# A nanobody against a bacterial nucleotidyl transferase domain

The target is a bacterial polymerase nucleotidyl transferase domain-containing protein.

Target sequence: MKKTPNISLKEIEKYSREIAEKFHPEQIILFGSHAYGEATPDSDVDLLVVMEFVGRPVDKSYEIRRSTKSPFPLDLLVRRPSDLQRRIELGDFFLKEIMERGKVLL

Starting nanobody, numbered sequentially along the chain: QVQLVESGGGLVQVGGSLRLSCVVSGSIFSDYYVGWYRQAPGKRREMVADIFPDGDTYYAGSVKGRFTISRDNAKKTSYLQMNNVKPEDTGVYYCRLSPERGYWGQGTQVTVSS

All structures and outcomes here come from computer models, and none has been checked by experiment.

## CDR2 and CDR1 against the target's helix

The first step is Asp56Gln in the binder's CDR2, where the aspartate forms a salt bridge with target Arg66. The mutation is computed to be unfavorable, and the model no longer places the nanobody reliably. Glutamine can hydrogen-bond but carries no charge, so the loss of the ion pair is the likely cause.

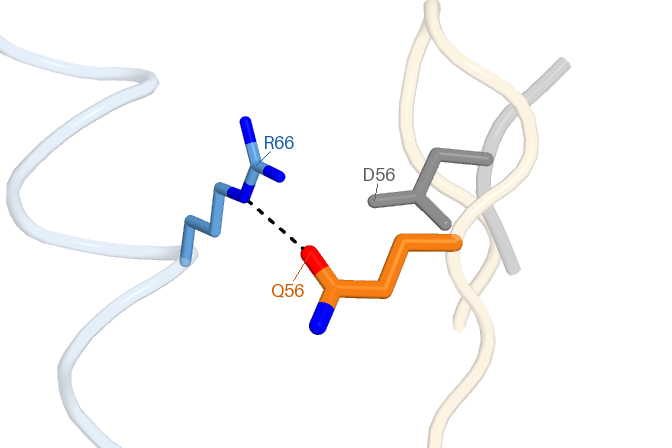
Asp56Gln beside target Arg66, with the old side chain in gray, the new one in orange and the target in blue. Dashes in these pictures mark polar contacts in a single prediction; some don't hold up in repeat predictions, and the text doesn't count them.

Step 2 returns to the starting design for Phe52Tyr, at a CDR2 ring that packs against target Tyr62, Arg65 and Arg66. The computed effect is about neutral, so the start remains the current lead. Tyrosine keeps the packing on Tyr62 and Arg66, while both it and binder Tyr33 lose touch with Arg65. The added hydroxyl seems to bring no net benefit.

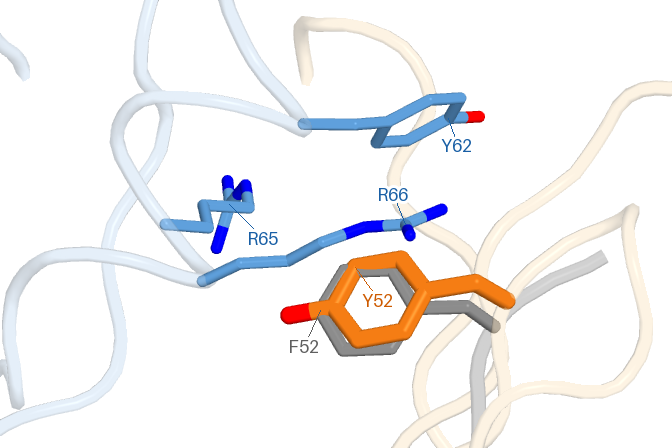
Phe52Tyr with target Tyr62, Arg65 and Arg66.

Binder Tyr33, in CDR1, packs on target Tyr62 and Arg65, hydrogen-bonds to Arg65, and bonds to Tyr62 through its own backbone. Step 3 makes the mutation Tyr33Asn. This is computed to be strongly unfavorable, with no dependable binding geometry. A small polar amide is probably a poor substitute for nonpolar bulk beside the target's aromatic ring.

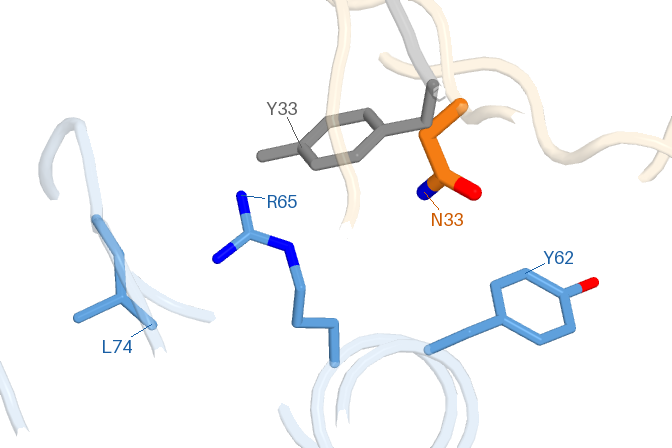
Tyr33Asn with target Tyr62, Arg65 and Leu74.

## CDR3 along the target's strand

Step 4 combines Tyr32His in CDR1 with Ser98Asn and Gly102Lys in CDR3. Binder Tyr32 only grazes target Tyr62, Ser98 hydrogen-bonds to target Arg65, and the backbone of Gly102 bonds to target Asp75. Together the mutations are computed to be very unfavorable, and the complex becomes uncertain. Replacing glycine may strain the loop, but the effects of the three changes cannot be separated.

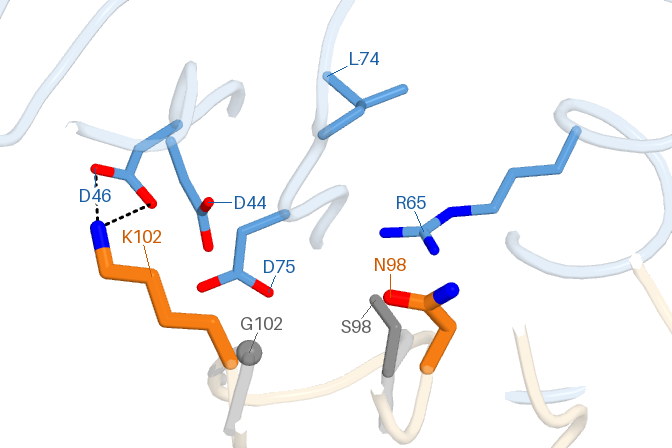
Gly102Lys and Ser98Asn with target Asp44, Asp46, Arg65, Leu74 and Asp75.

Step 5 is Arg96His. This CDR3 arginine forms salt bridges with target Asp44 and Asp75, packs on Pro73 and Leu74, and hydrogen-bonds to the Leu74 backbone, though it also lies near the like charge of target Arg65. The computed result is strongly unfavorable, leaving no trustworthy pose. Histidine is shorter and mostly uncharged, so it probably cannot bridge the aspartates.

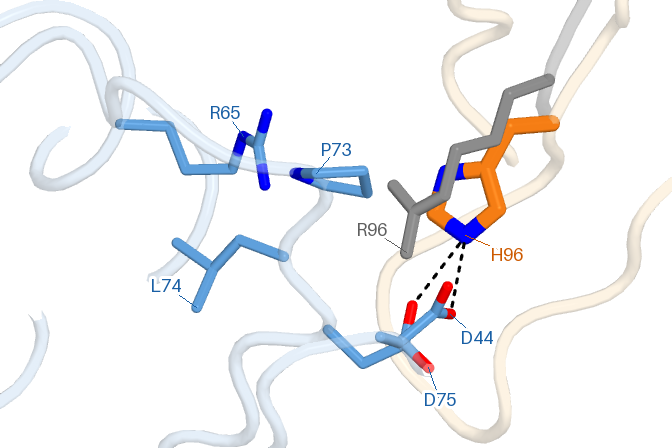
Arg96His with target Asp44, Arg65, Pro73, Leu74 and Asp75.

## Around target Arg65 and Arg66

In CDR2, binder Tyr58 rests against target Lys69, and step 6 introduces Tyr58Arg. The mutation is computed to be favorable, and this design becomes the current lead. The arginine hydrogen-bonds to the backbone of target Arg65, which suggests that a long, flexible donor suits this spot better than a ring.

Other contacts shift too. Binder Glu100 gains a backbone hydrogen bond with target Leu76, and binder Arg101 packs on target Phe94. Meanwhile, binder Tyr33 loses its bond to Arg65, and Pro99 its packing on target Val58 and Tyr62.

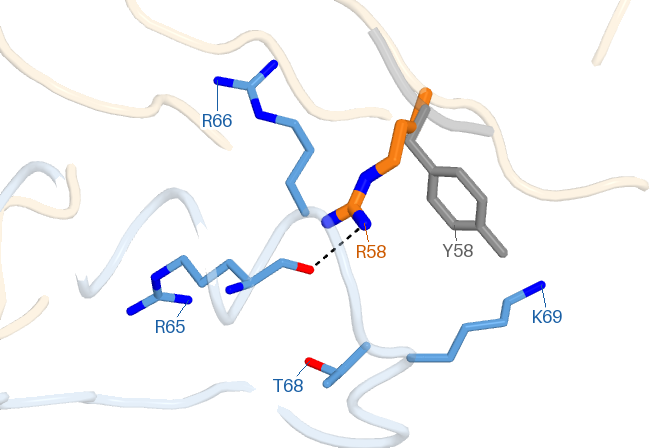
Tyr58Arg with target Arg65, Arg66, Thr68 and Lys69.

Step 7 adds Tyr33Leu, Pro53Ala and Ser98Thr, one in each CDR. Beforehand, binder Tyr33 and Pro53 pack on target Tyr62, the backbones of Tyr33 and Ser98 hydrogen-bond to it, and Ser98 also bonds to target Arg65. The combination is computed to be strongly favorable, and all three mutations enter the current lead.

Leu33 only brushes Tyr62 and Arg65, Ala53 has no lasting contact, and Thr98 packs on Arg65, which binder Phe52 no longer does. Binder Glu100 gains packing on target Pro57 and hydrogen bonds to Arg65 and the Val78 backbone. The changes may let CDR3 settle better against the target, although no single one can be credited. Since leucine is accommodated here and asparagine was not, position 33 may need nonpolar bulk more than a ring.

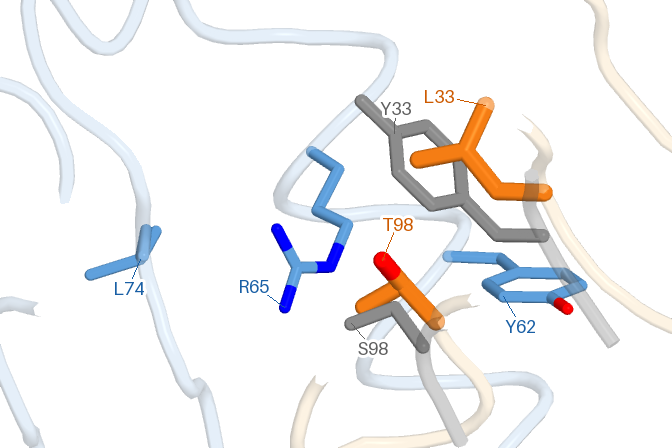
Ser98Thr and Tyr33Leu with target Tyr62, Arg65 and Leu74.

Step 8, Asp54Glu, lengthens the other CDR2 aspartate that pairs with target Arg66. It is computed to be highly unfavorable, and the nanobody's placement becomes unreliable. Because the charge is unchanged, geometry is the likely issue: an extra methylene may misplace the carboxylate or disturb the loop's turn.

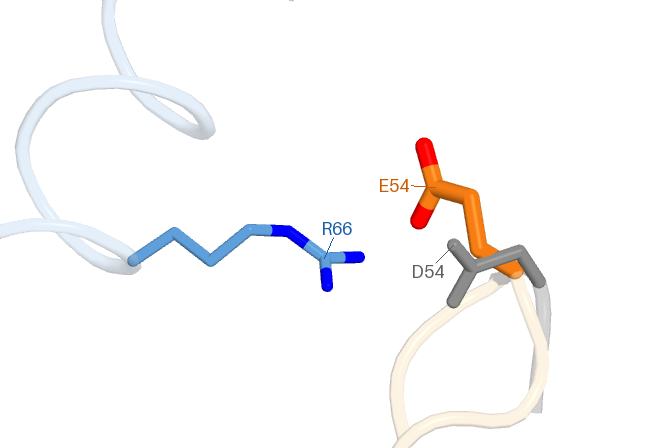
Asp54Glu laid onto the earlier design's pose, beside target Arg66.

## The CDR3 contacts and neighboring CDR1

Step 9 brings together Leu33Ile, Arg96Gly and Glu100Gln. Binder Leu33 touches the target's helix lightly, and Arg96 bridges target Asp44 and Asp75. Glu100 forms a salt bridge with target Arg79, packs on Pro57, Val58 and Leu77, and hydrogen-bonds with Arg65, Leu76 and Val78. The set is computed to be strongly unfavorable and yields no credible complex. Removing charges at both 96 and 100 is a plausible cause, though the individual contributions are unknown.

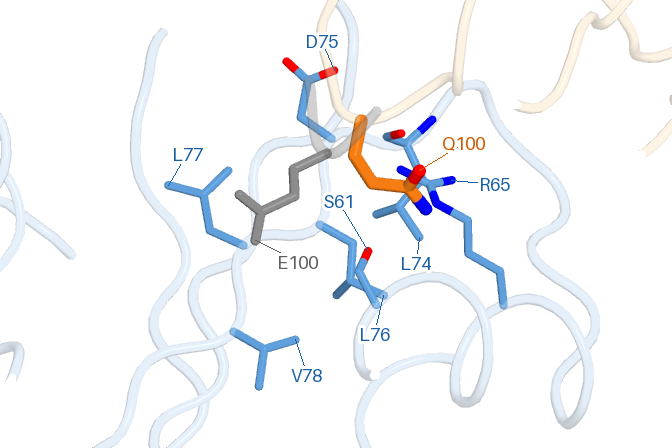
Glu100Gln laid onto the earlier design's pose, with target residues including Ser61, Arg65, Leu76, Leu77 and Val78.

Step 10 changes that glutamate alone, with its Arg79 salt bridge and nonpolar neighbors, through Glu100Leu. The computation finds this very unfavorable and settles on no clear pose. Leucine might seem suited to target Val58 and Leu77, but it cannot pair with Arg79, and packing apparently does not compensate.

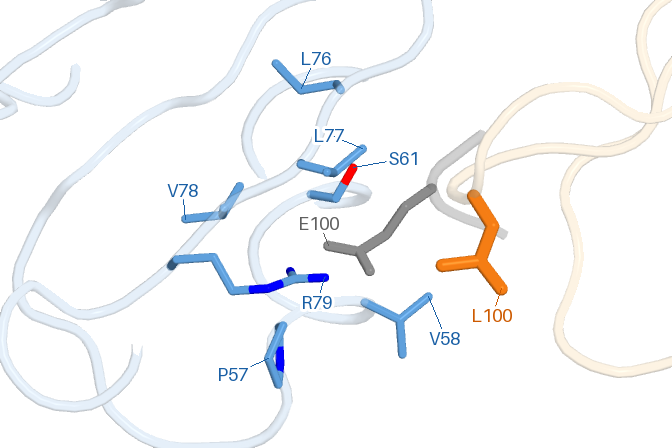
Glu100Leu laid onto the earlier design's pose, with target Pro57, Val58, Ser61 and Leu76 through Arg79.

Step 11 is Gly102Arg, at the CDR3 residue whose backbone bonds to target Asp75. A strongly unfavorable effect is computed, with the docking left uncertain. Although the target is acidic nearby, both this variant and the one containing Lys102 fare poorly. The position may lack room for a long side chain, or need a backbone shape that glycine adopts easily.

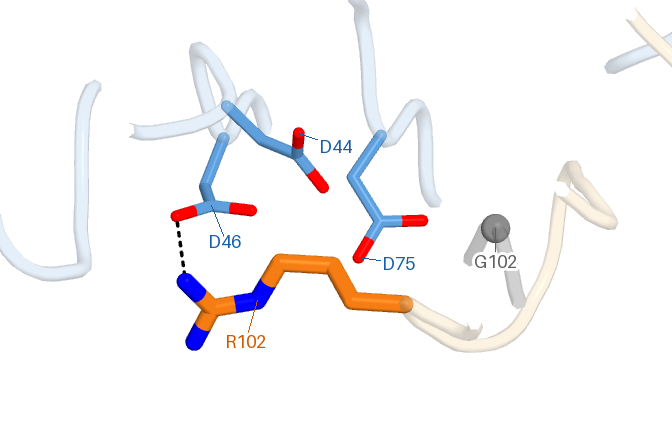
Gly102Arg with target Asp44, Asp46 and Asp75.

In the current lead, binder Tyr32 makes no persistent contact with the target. Step 12 replaces it through Tyr32Leu, which is computed to be very unfavorable. The leucine merely skims target Tyr62, so the contacts do not explain the result. The tyrosine may instead support the nanobody's own loops.

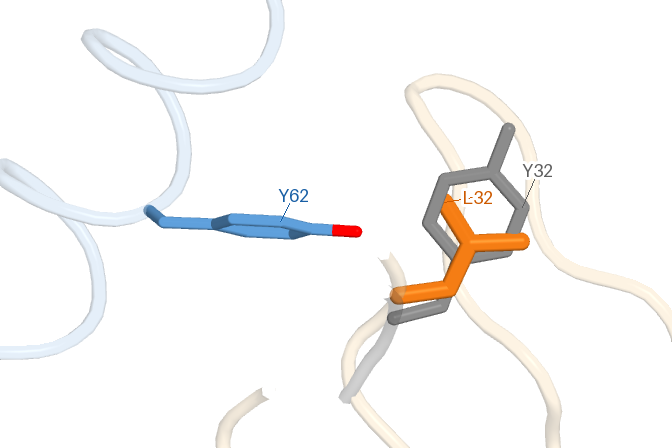
Tyr32Leu near target Tyr62.

Step 13, Arg96Val, revisits the binder arginine that joins target Asp44, Asp75 and the Leu74 backbone. The mutation is computed to be strongly unfavorable, and no reliable arrangement emerges. Valine, like histidine and glycine, lacks arginine's reach and firm positive charge, which probably outweigh any repulsion from target Arg65.

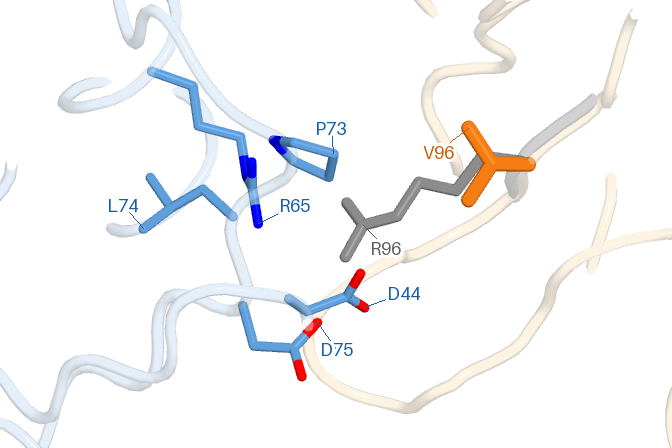
Arg96Val laid onto the earlier design's pose, with target Asp44, Arg65, Pro73, Leu74 and Asp75.

Step 14 is Tyr32Ile, again at the CDR1 tyrosine with no lasting target contact. Its computed effect is unfavorable, though less so than leucine's. Isoleucine makes only glancing contact with target Tyr62, and binder Arg44 in the framework gains packing on target Thr4. Neither change accounts for the decline, which again hints at a structural role for the tyrosine.

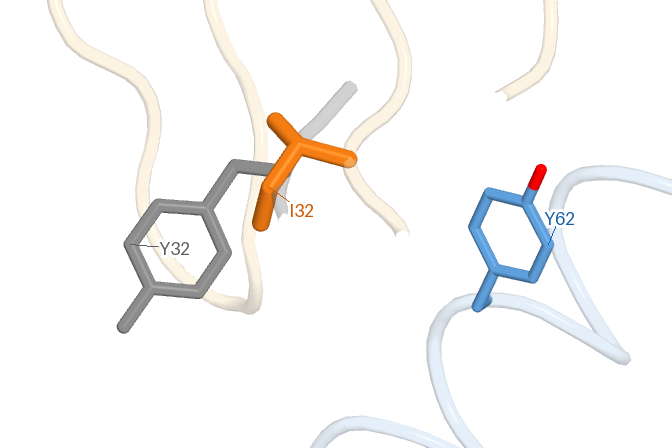
Tyr32Ile near target Tyr62.

With Glu100Tyr, step 15 puts a ring in place of the binder carboxylate that pairs with target Arg79. This is computed to be highly unfavorable, and the binding mode is left unresolved. Tyrosine can pack and hydrogen-bond, but it shares with leucine and glutamine the lack of a negative charge, which appears to be what this site needs.

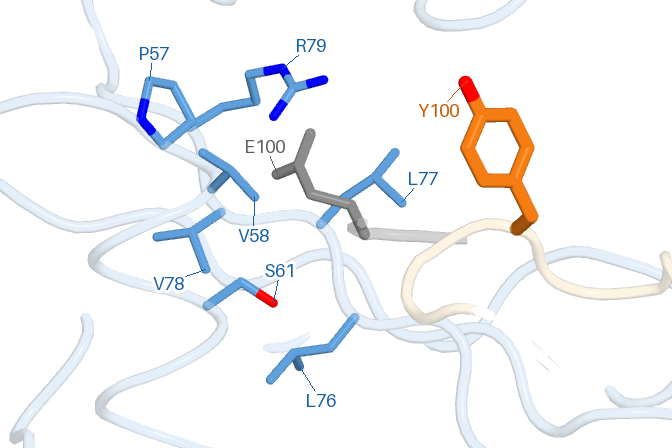
Glu100Tyr laid onto the earlier design's pose, with target Pro57, Val58, Ser61 and Leu76 through Arg79.

## The helix face from target Val58 to Arg66

Step 16 makes Phe52Glu, where the CDR2 ring now packs on target Arg66. The change is computed to be strongly unfavorable. Glutamate hydrogen-bonds to target Tyr62 and packs on Tyr62 and Arg66, but forms no salt bridge. Binder Arg58 loses its bond to the target's Arg65 backbone, and Glu100 its packing on target Pro57 and Leu77. A flat ring probably seats this face better than another acid close to binder Asp54 and Asp56.

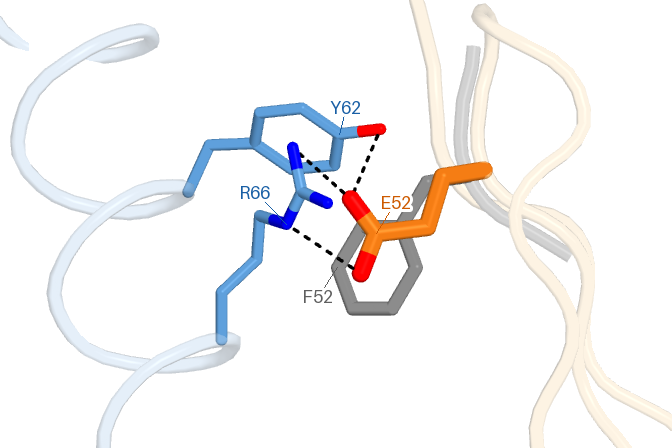
Phe52Glu with target Tyr62 and Arg66.

Step 17 combines Asp31Trp, Phe52Tyr and Thr98Val. Binder Asp31 in CDR1 scarcely reaches target Tyr62, while Phe52 packs on target Arg66 and Thr98 on Arg65. The computed outcome is very unfavorable, without a convincing pose. Phe52Tyr alone was neutral in the starting design, so the bulky tryptophan or the lost threonine hydroxyl may be responsible, though the background has changed since then.

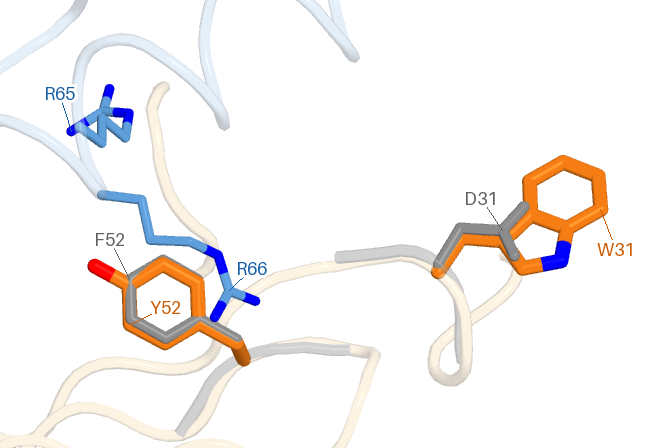
Asp31Trp and Phe52Tyr laid onto the earlier design's pose, with target Arg65 and Arg66.

Step 18 is Pro99Ile, at a CDR3 proline that lightly touches target Val58 and Ser61. It is computed to be essentially neutral and is not carried forward. Isoleucine packs on Val58 and binder Phe52 regains target Arg65, but binder Glu100 loses its contacts with target Pro57 and the Val78 backbone. The gains and losses seem to cancel.

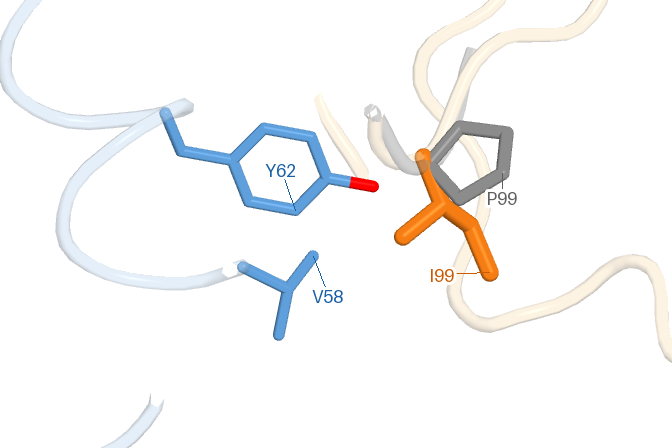
Pro99Ile with target Val58 and Tyr62.

In the current lead, binder Arg58 hydrogen-bonds to the backbone of target Arg65 and Thr68. Step 19 makes the mutation Arg58Lys, which is computed to be favorable and is kept. Lysine preserves those bonds. Binder Arg44 gains packing on target Thr4 and the Pro99 backbone bonds to target Tyr62, while Glu100 loses its Pro57 and Val78 contacts. The compact ammonium group may fit among the backbone carbonyls more easily, but the contacts alone do not establish why it does better.

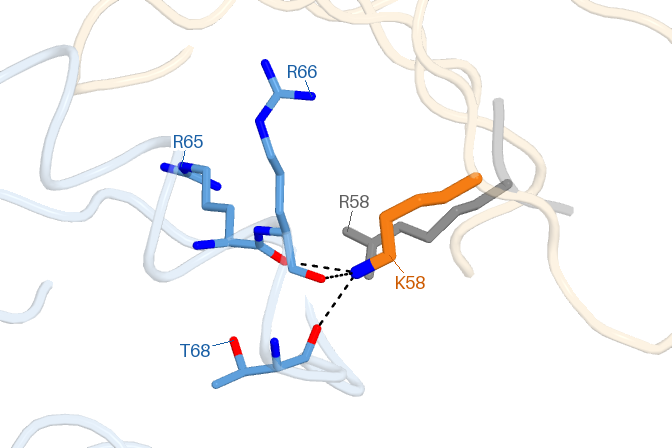
Arg58Lys with target Arg65, Arg66 and Thr68.

## What the target wants from a binder

The best design overall comes from step 19 and differs from the start by Tyr33Leu, Pro53Ala, Tyr58Lys and Ser98Thr. Its interface is modelled with confidence, and it is predicted to be far more favorable than the starting nanobody.

Its sequence is: QVQLVESGGGLVQVGGSLRLSCVVSGSIFSDYLVGWYRQAPGKRREMVADIFADGDTKYAGSVKGRFTISRDNAKKTSYLQMNNVKPEDTGVYYCRLTPERGYWGQGTQVTVSS

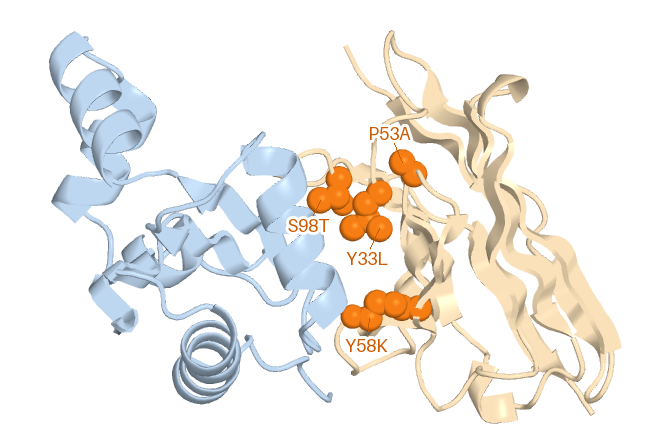
The whole final complex, with the target in pale blue, the binder in pale orange and the side chains that differ from the start as orange spheres.

The predictions favor precisely placed charges. In CDR3, binder Arg96 pairs with target Asp44 and Asp75, and Glu100 pairs with target Arg79 while its backbone bonds with Leu76. In CDR2, binder Asp54 and Asp56 engage target Arg66, and a long, positive donor at 58, preferably lysine, meets the target backbone at Arg65 and Thr68.

Against the helix bearing target Tyr62, the predictions favor an aromatic ring at binder position 52 and nonpolar bulk at 33, with leucine supported only in combination with Ala53 and Thr98. Position 99 accepts proline or isoleucine. Binder Tyr32 and Gly102 are best retained, perhaps for loop shape.

Other modelled contacts are never varied, so their importance is untested. Binder Arg101 pairs with target Asp46 and Asp75, and in the framework Tyr37 and Trp104 pack on target Pro73, Gln39 bonds to Asp42, and Arg44 pairs with Glu11.

The predictions argue against removing the charge at binder positions 56, 96 or 100, lengthening Asp54, placing a small polar residue at 33, or making 32 aliphatic. They also discourage adding a charge at 52 or 102 simply because the target offers an opposite one nearby.